The target was a bacterial polymerase beta nucleotidyltransferase domain-containing protein.

Target sequence: MKKVLLKVIKDVLDTHPDVIFAYLFGSFLESDRFRDVDIGIYIKQDKNPYVISSELKERISRNPEISGKFSADFFDIQILNEAPFYVIGRIMKEGFLVIDKDPDLRKDLVEKVSLKYRECAGILKETI

Starting minibinder sequence: SRALYREARRSLEYGFGNALESIVDFAKRRGPSPETKLIVRLLFQLVRELFDRLFDRVDRYFDSQ

Folding the sequences together gives this model.
Amino acid sequence: MKKVLLKVIKDVLDTHPDVIFAYLFGSFLESDRFRDVDIGIYIKQDKNPYVISSELKERISRNPEISGKFSADFFDIQILNEAPFYVIGRIMKEGFLVIDKDPDLRKDLVEKVSLKYRECAGILKETI
Amino acid sequence: SRALYREARRSLEYGFGNALESIVDFAKRRGPSPETKLIVRLLFQLVRELFDRLFDRVDRYFDSQ
Repeated sequence: MKKVLLKVIKDVLDTHPDVIFAYLFGSFLESDRFRDVDIGIYIKQDKNPYVISSELKERISRNPEISGKFSADFFDIQILNEAPFYVIGRIMKEGFLVIDKDPDLRKDLVEKVSLKYRECAGILKETI
Repeated sequence: SRALYREARRSLEYGFGNALESIVDFAKRRGPSPETKLIVRLLFQLVRELFDRLFDRVDRYFDSQ
């Protein structure tokens, strides 16, 4: 069941034109007894994150291969575009990259987040 | 419920992340000085202590269900 769910998630994310890259994280990665699926997505600029999140949950939950087994509320989508660097960094470190439609953009974000982590660490060392 | 628990923890994670970003931005705007370094240290310690307590309180509340 977990493999089928992953395939459905990948297919829905891949075909959505506004999704650029996405990670799975949380209990879905850690256990076969997961109670929810956490998805972090990066979307195109100037798009409505609430509309996209709702569309993705509906498309996943209504996919014929899993229809009736997982409601839309089973999926927790976090939009990464405006998330704090701490949140993005944790998702990227602990998560599993499921799709990446623009590797250069994602690599630039990884570098930006990594720089923020290093700046925070450097500032803390100097204040001791 | 599990949904409420997840929402509470996510709110705290975002709050902590935003606080860290604010401290870093403050330090960058002020530049290095003994006063700025002291304030940054105090803010970071307070933010860590506060959010550690908030995470523990949320966890204990939902564990007692």

All structures and outcomes here are computed predictions, and none was measured experimentally.

## Design 1: F16Q

According to the structural model, F16Q greatly decreased binding, so the starting binder remained the incumbent. Phe16, on the binder's first helix, had rested against target Tyr86. With glutamine there, the complex could not be modelled reliably, possibly because a flexible, polar amide was a poor substitute for an aromatic ring.

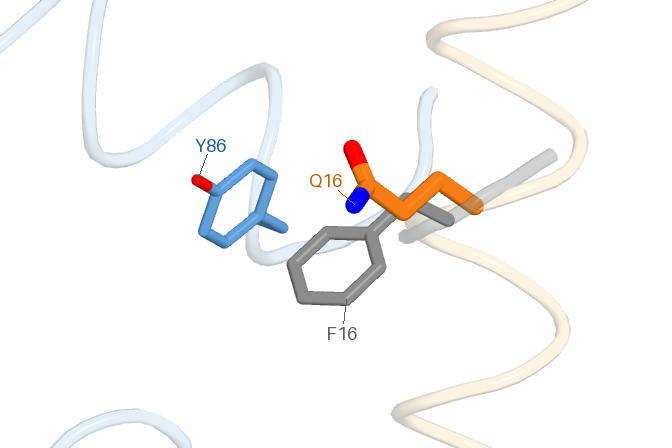
F16Q beside target Tyr86, with the old side chain gray, the new one orange and target residues blue. These views use one predicted model apiece and draw its polar contacts as dashes; a bond that most other predictions lack is treated as absent in the text.

## Design 2: R6E

Relative to the incumbent, R6E weakened the predicted association and was dropped. Arg6, early in the first helix, had formed a salt bridge with target Asp36, whereas glutamate found no lasting partner. The charge reversal probably clashed with this acidic patch, outweighing a new contact between binder Glu13 and target Tyr86.

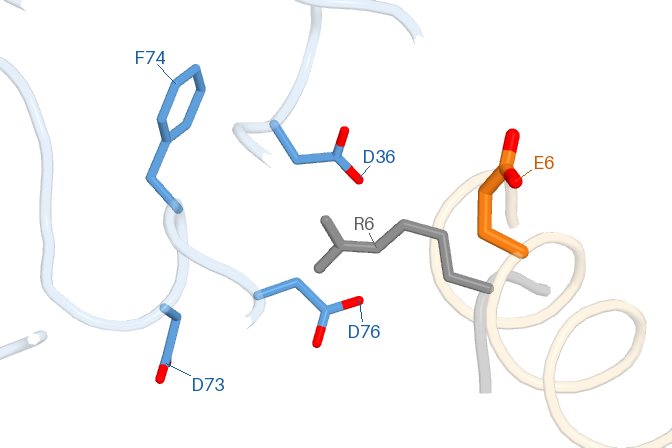
R6E with target Asp36, Asp73, Phe74 and Asp76.

## Design 3: R10L

Carrying R10L, the binder was predicted to attach less firmly, and the incumbent stayed. One helical turn beyond position 6, Arg10 had paired with target Asp76 and leaned on Gln78. The leucine version gave no trustworthy binding geometry. A purely hydrocarbon side chain likely had little to offer these polar neighbors.

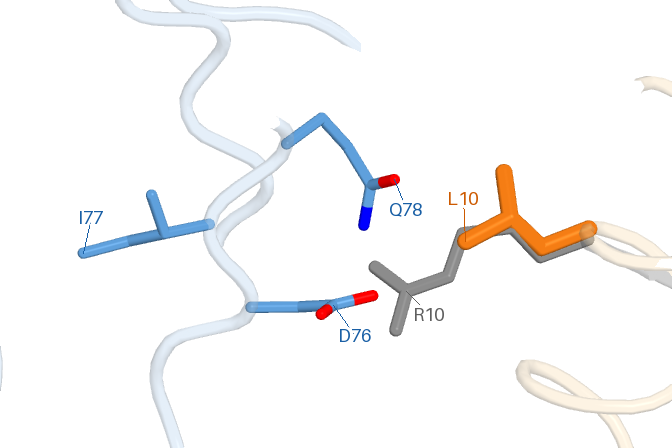
R10L with target Asp76, Ile77 and Gln78.

## Design 4: Y14W

With the incumbent as the baseline, Y14W raised predicted affinity, and this design took its place. Tyr14, midway along the first helix, had hydrogen-bonded to target Gln78 and packed against Ala83, Pro84 and Val87. Tryptophan kept all of that and also reached Glu82, suggesting that the larger indole covered the site better while still supplying a hydrogen-bond donor. Nearby, binder Arg10 gained a hydrogen bond to the backbone of target Ile77, and binder Asn18 met target Pro84.

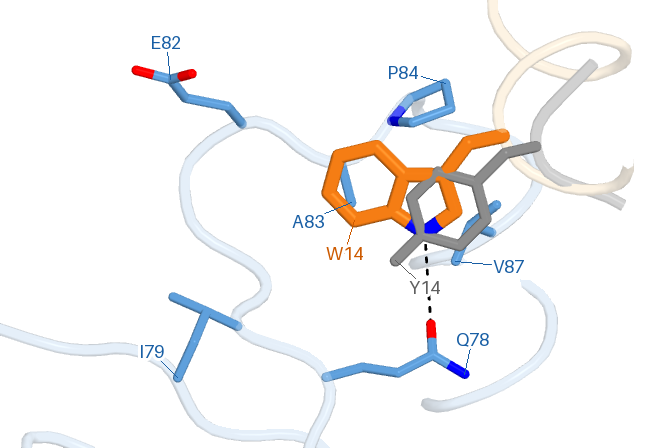
Y14W with target Gln78, Ile79, Glu82, Ala83, Pro84 and Val87.

## Design 5: R41Y

What R41Y produced was essentially unaltered binding in the model, so it was not kept. Arginine and tyrosine at this second-helix position both lay against target Thr127, a contact that apparently did not need a charge. Elsewhere, binder Ala27 gained packing with target Ile123, while binder Lys28 lost packing with Glu119.

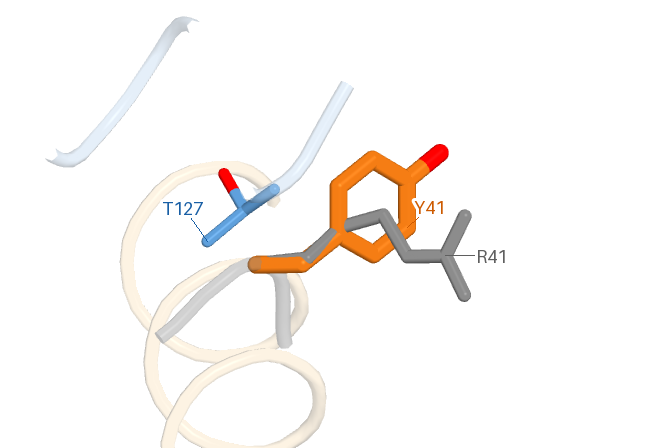
R41Y beside target Thr127.

## Design 6: R2H and N18V

The binder was modified through R2H and N18V, both in the first helix, and its predicted affinity held steady. Arg2 had bridged to target Asp36 but sat near the like-charged Arg35; histidine touched both and hydrogen-bonded to Asp36. Val18 met target Pro84 as asparagine had.

Binder Arg10 traded its backbone bond with target Ile77 for a salt bridge with Asp38, and binder Trp14 lost its Gln78 hydrogen bond and Val87 contact. Gains and losses may have cancelled, and neither mutation was kept.

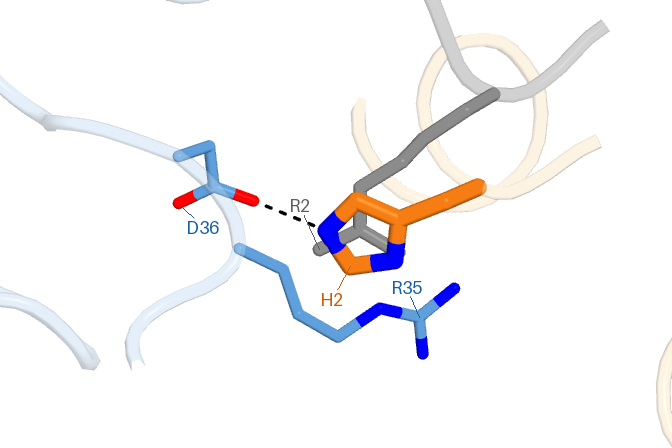
R2H with target Arg35 and Asp36.

## Design 7: E13Y

In the structural model, E13Y left binding about the same, and the incumbent stood. Glu13, in the first helix, had formed a salt bridge with target Arg90. Tyrosine instead packed against Tyr86, Val87 and Arg90, so broader surface contact seemed to repay the lost charge pair.

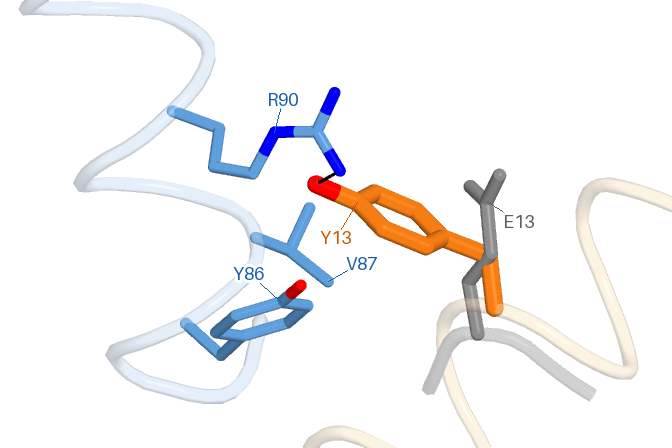
E13Y with target Tyr86, Val87 and Arg90.

## Design 8: R2M and F44I

Compared with the incumbent, R2M with F44I weakened the modelled association, and both were discarded. Methionine gave up Arg2's salt bridge with target Asp36 and made no consistent contact. On the second helix, Ile44 still touched target Leu124, as the larger phenylalanine had. Binder Lys28 also came close to the like-charged target Lys116. Either mutation could have caused the decline.

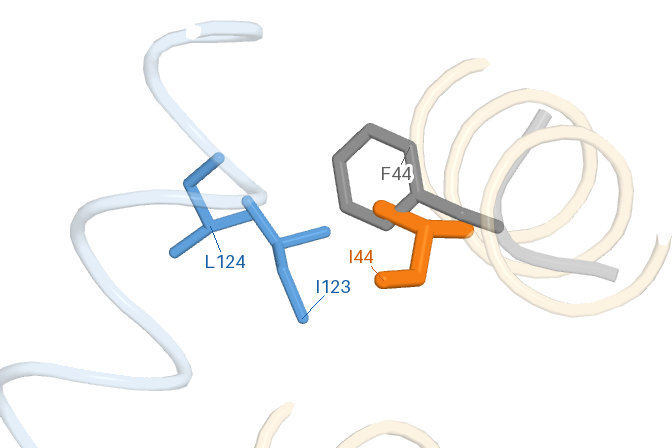
F44I with target Ile123 and Leu124.

## Design 9: L20V

With L20V, the binder was expected to hold the target less firmly, so leucine stayed. This first-helix leucine had packed against target Tyr86, whereas the shorter valine contacted Cys120. Binder Glu21 also lost its salt bridge with target Lys116, and binder Lys28 its packing with Glu119, although binder Phe44 gained Thr127. Leucine's reach may have helped seat this stretch of helix.

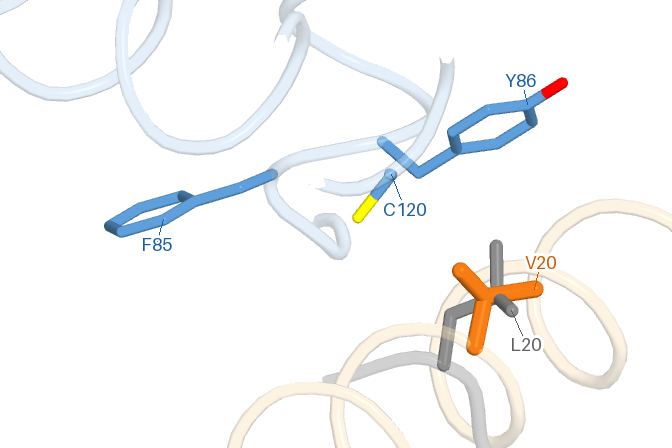
L20V with target Phe85, Tyr86 and Cys120.

## Design 10: G17D and V24I

Against the incumbent, G17D plus V24I sharply lowered predicted affinity, and neither was retained. In the first helix, Gly17 had only grazed target Pro84 and Tyr86, while Val24 had packed against Cys120 and Ile123. The double mutant yielded no dependable complex. Forcing a carboxylate into glycine's small space was a plausible cause, but the mutations were not tested separately.

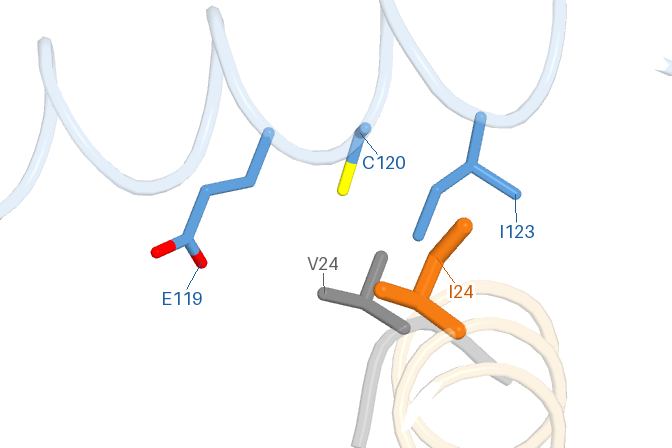
V24I with target Glu119, Cys120 and Ile123.

## Design 11: R6K and V24T

Together, R6K and V24T produced tighter predicted binding, making this design the incumbent, with Trp14 retained. Arg6 had engaged only target Asp36. Lysine kept that salt bridge, added one with Asp38 and packed against Asp76. Threonine, similar in shape to valine but more polar, stayed on target Ile123 and lost Cys120. A better fit of the positive charge among the aspartates could explain the gain, though neither mutation could be credited alone.

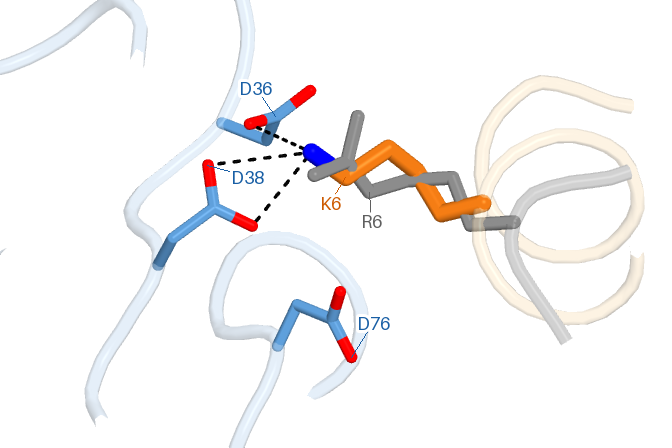
R6K with target Asp36, Asp38 and Asp76.

## Design 12: E21W

When E21W was introduced, computed affinity fell steeply, and the incumbent was unchanged. Glu21, in the first helix, had packed on target Phe85 while forming a salt bridge with Lys116. Tryptophan touched both but could not pair with the charge, and binder Arg41 lost its packing with target Thr127. Bulk apparently could not replace the electrostatic match.

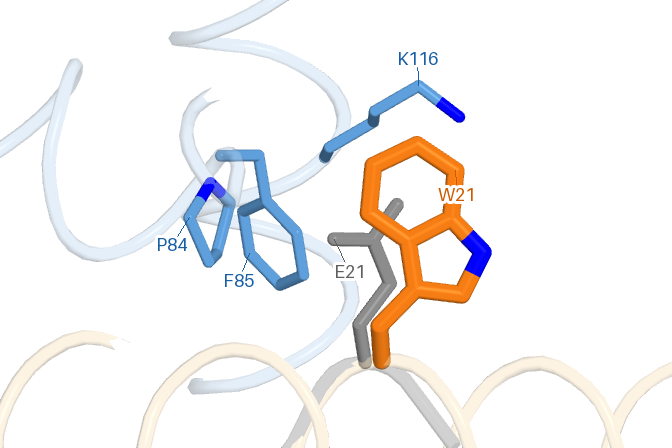
E21W with target Pro84, Phe85 and Lys116.

## Design 13: W14Q

According to the model, W14Q decreased binding substantially, so tryptophan stayed. Glutamine kept only target Pro84, losing the Gln78 hydrogen bond and the packing with Glu82, Ala83 and Val87. Binder Arg10 switched its salt bridge from target Asp76 to Asp38 and hydrogen-bonded to Gln78, while binder Lys6 and Asn18 each lost packing. The large ring seemed to anchor its neighbors as well as cover the site.

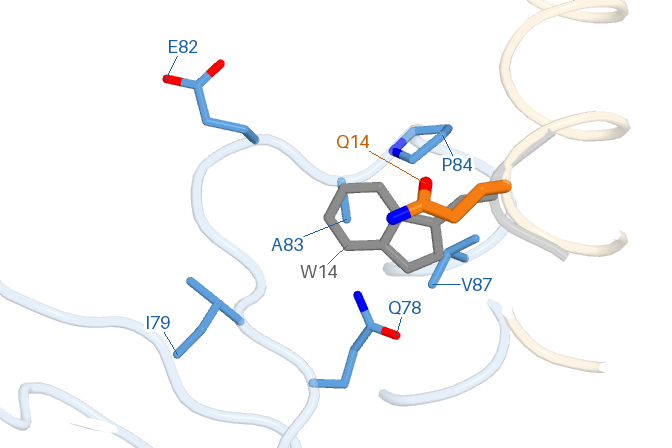
W14Q with target Gln78, Ile79, Glu82, Ala83, Pro84 and Val87.

## Design 14: R10S and A27P

Relative to the incumbent, R10S with A27P greatly weakened the predicted association, and both were dropped. Arg10 had engaged target Asp76 and Gln78, and Ala27, late in the first helix, had sat against Ile123. No reliable binding arrangement emerged afterwards. Serine may have been too short to reach arginine's partners, and proline, lacking a backbone amide hydrogen, may have distorted the helix.

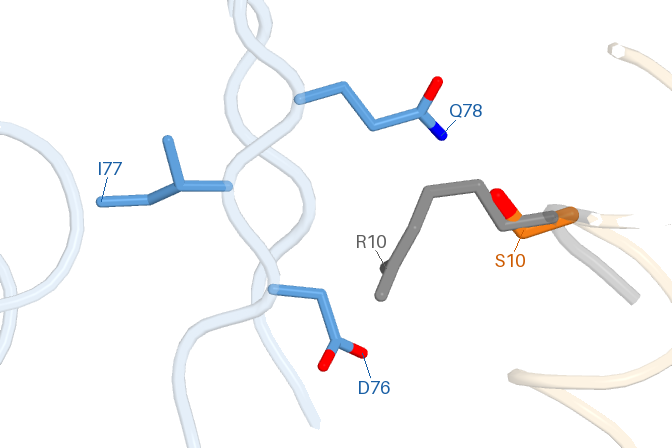
R10S with target Asp76, Ile77 and Gln78.

## Design 15: E21M and T24I

Carrying E21M and T24I, the binder attached less firmly in the prediction, so the incumbent stayed. Met21 kept target Phe85 but lost the Lys116 salt bridge. Ile24 extended threonine's contact with target Ile123 to Phe85 and Cys120. Binder Lys28 now lay near the positive target Lys116, and binder Asn18 left Pro84. As with E21W, losing the acid was a likely cost, though isoleucine could also have contributed.

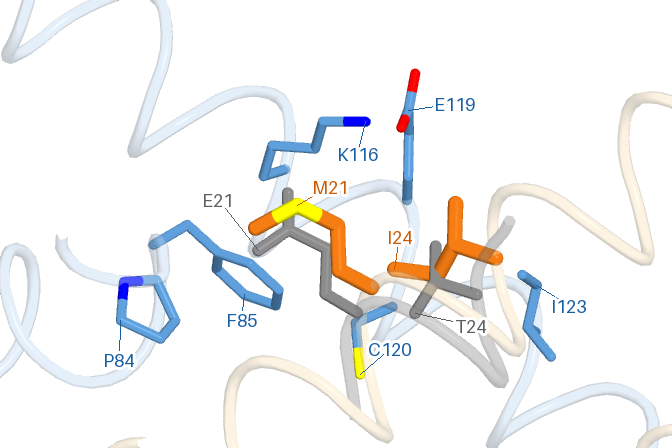
T24I and E21M with target Pro84, Phe85, Lys116, Glu119, Cys120 and Ile123.

## Design 16: R48F

Taking the incumbent as the baseline, R48F raised predicted affinity and was carried forward alongside Lys6, Trp14 and Thr24. Arg48, on the second helix, had made no persistent contact with the target. Phenylalanine reached target Leu124, probably extending the hydrophobic patch begun by binder Phe44 a turn earlier. Binder Thr24 also gained packing with target Glu119 and Cys120, while binder Arg41 lost a hydrogen bond to the backbone of target Thr127.

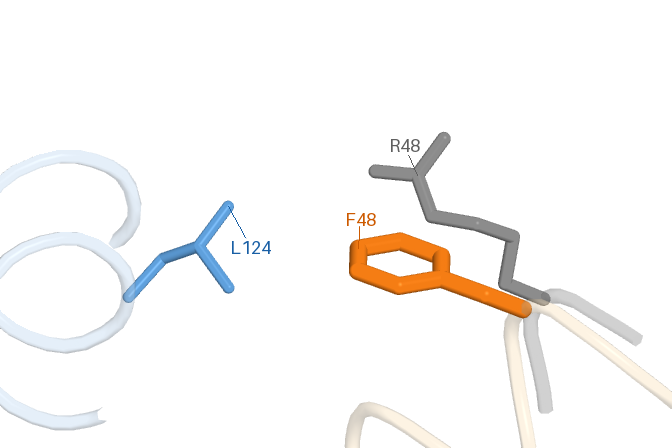
R48F beside target Leu124.

## Design 17: V40H

The result of V40H was much weaker modelled binding, and it was discarded. Val40, on the second helix, had packed against target Thr127; histidine contacted Ile123 instead. Binder Ala27 lost Ile123 and binder Thr24 lost target Glu119, although binder Glu21 gained a hydrogen bond to the backbone of target Phe85. The larger, polar ring may have crowded the first helix away from its partners.

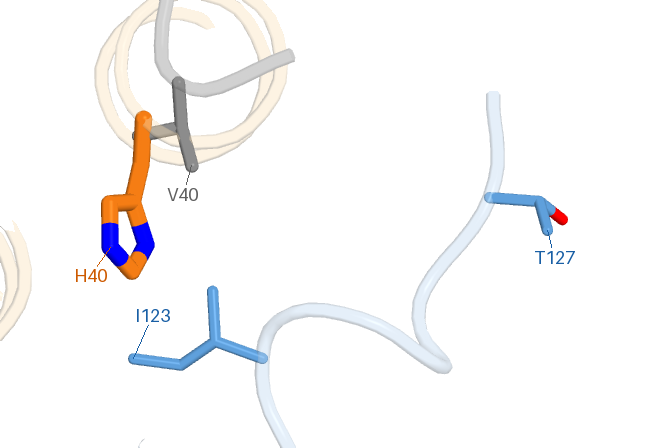
V40H with target Ile123 and Thr127.

## Design 18: R10N and N18L

With R10N and N18L in place, predicted affinity held roughly steady, and the incumbent was kept. Asn10 replaced arginine's salt bridge and packing with hydrogen bonds to target Asp76 and Gln78. Leu18 touched target Pro84, as asparagine had. Read alongside R10L, this suggested that position 10 needed polar contacts more than a charge, although Leu18 might have masked a cost.

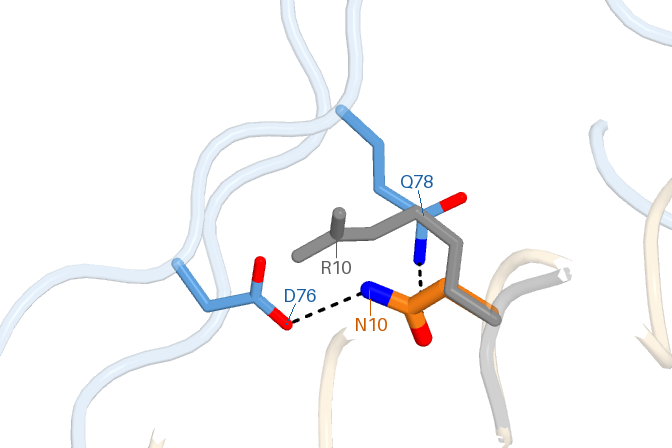
R10N with target Asp76 and Gln78.

## Design 19: A27L

By the structural model, A27L strongly decreased binding, and alanine stayed. Leucine still touched target Ile123, but the binder shifted on the target. Binder Lys6 lost its packing with target Asp36, Asn18 left Pro84, and Glu21 lost its salt bridge with Lys116. New contacts, including binder Lys28 with target Ile123 and binder Lys37 with Thr127, did not compensate. The bigger side chain probably acted as a wedge.

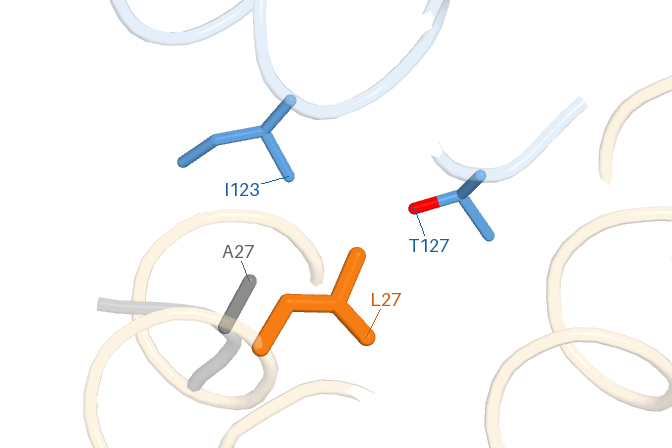
A27L with target Ile123 and Thr127.

## The final binder

Design 16 was the best overall, combining R6K, Y14W, V24T and R48F. It was predicted to bind far better than the starting binder, with a confidently modelled interface.

Final sequence: SRALYKEARRSLEWGFGNALESITDFAKRRGPSPETKLIVRLLFQLVFELFDRLFDRVDRYFDSQ

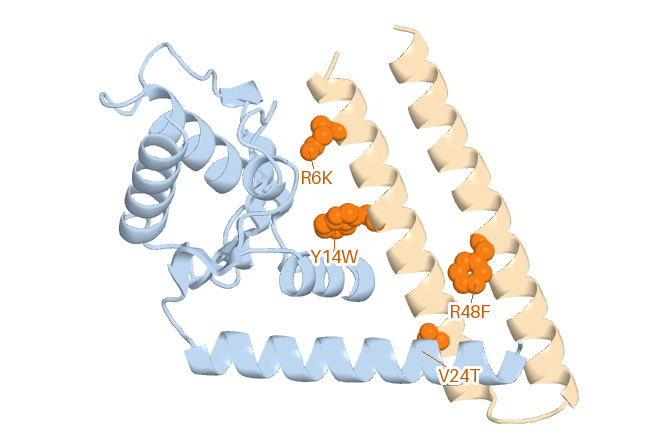
The final complex, with the target pale blue, the binder pale orange and side chains that differ from the start as orange spheres.

## What the target wanted

At the start of the first helix, the predictions favored positive charge facing target Asp36, Asp38 and Asp76: lysine at binder position 6, and arginine, or perhaps a hydrogen-bonding asparagine, at 10. Glutamate at 6 and leucine at 10 were choices to avoid.

In the middle, they favored a large aromatic at binder position 14, with tryptophan best at covering target Gln78 and the surface around Pro84. Binder Phe16 and Leu20 suited target Tyr86, and binder Glu21 supplied the charge partner for target Lys116. Glutamine at 14 or 16, valine at 20 and hydrophobic replacements at 21 all accompanied weaker predicted binding. Glycine remained the cautious choice at 17.

Against target Ile123 and Thr127, the predictions favored compact side chains, namely binder Thr24, Ala27 and Val40, and penalized added bulk at 27 or 40. Aromatic packing belonged farther along the second helix, where binder Phe44 and Phe48 covered target Leu124. Binder positions 13, 18 and 41 appeared more tolerant of change.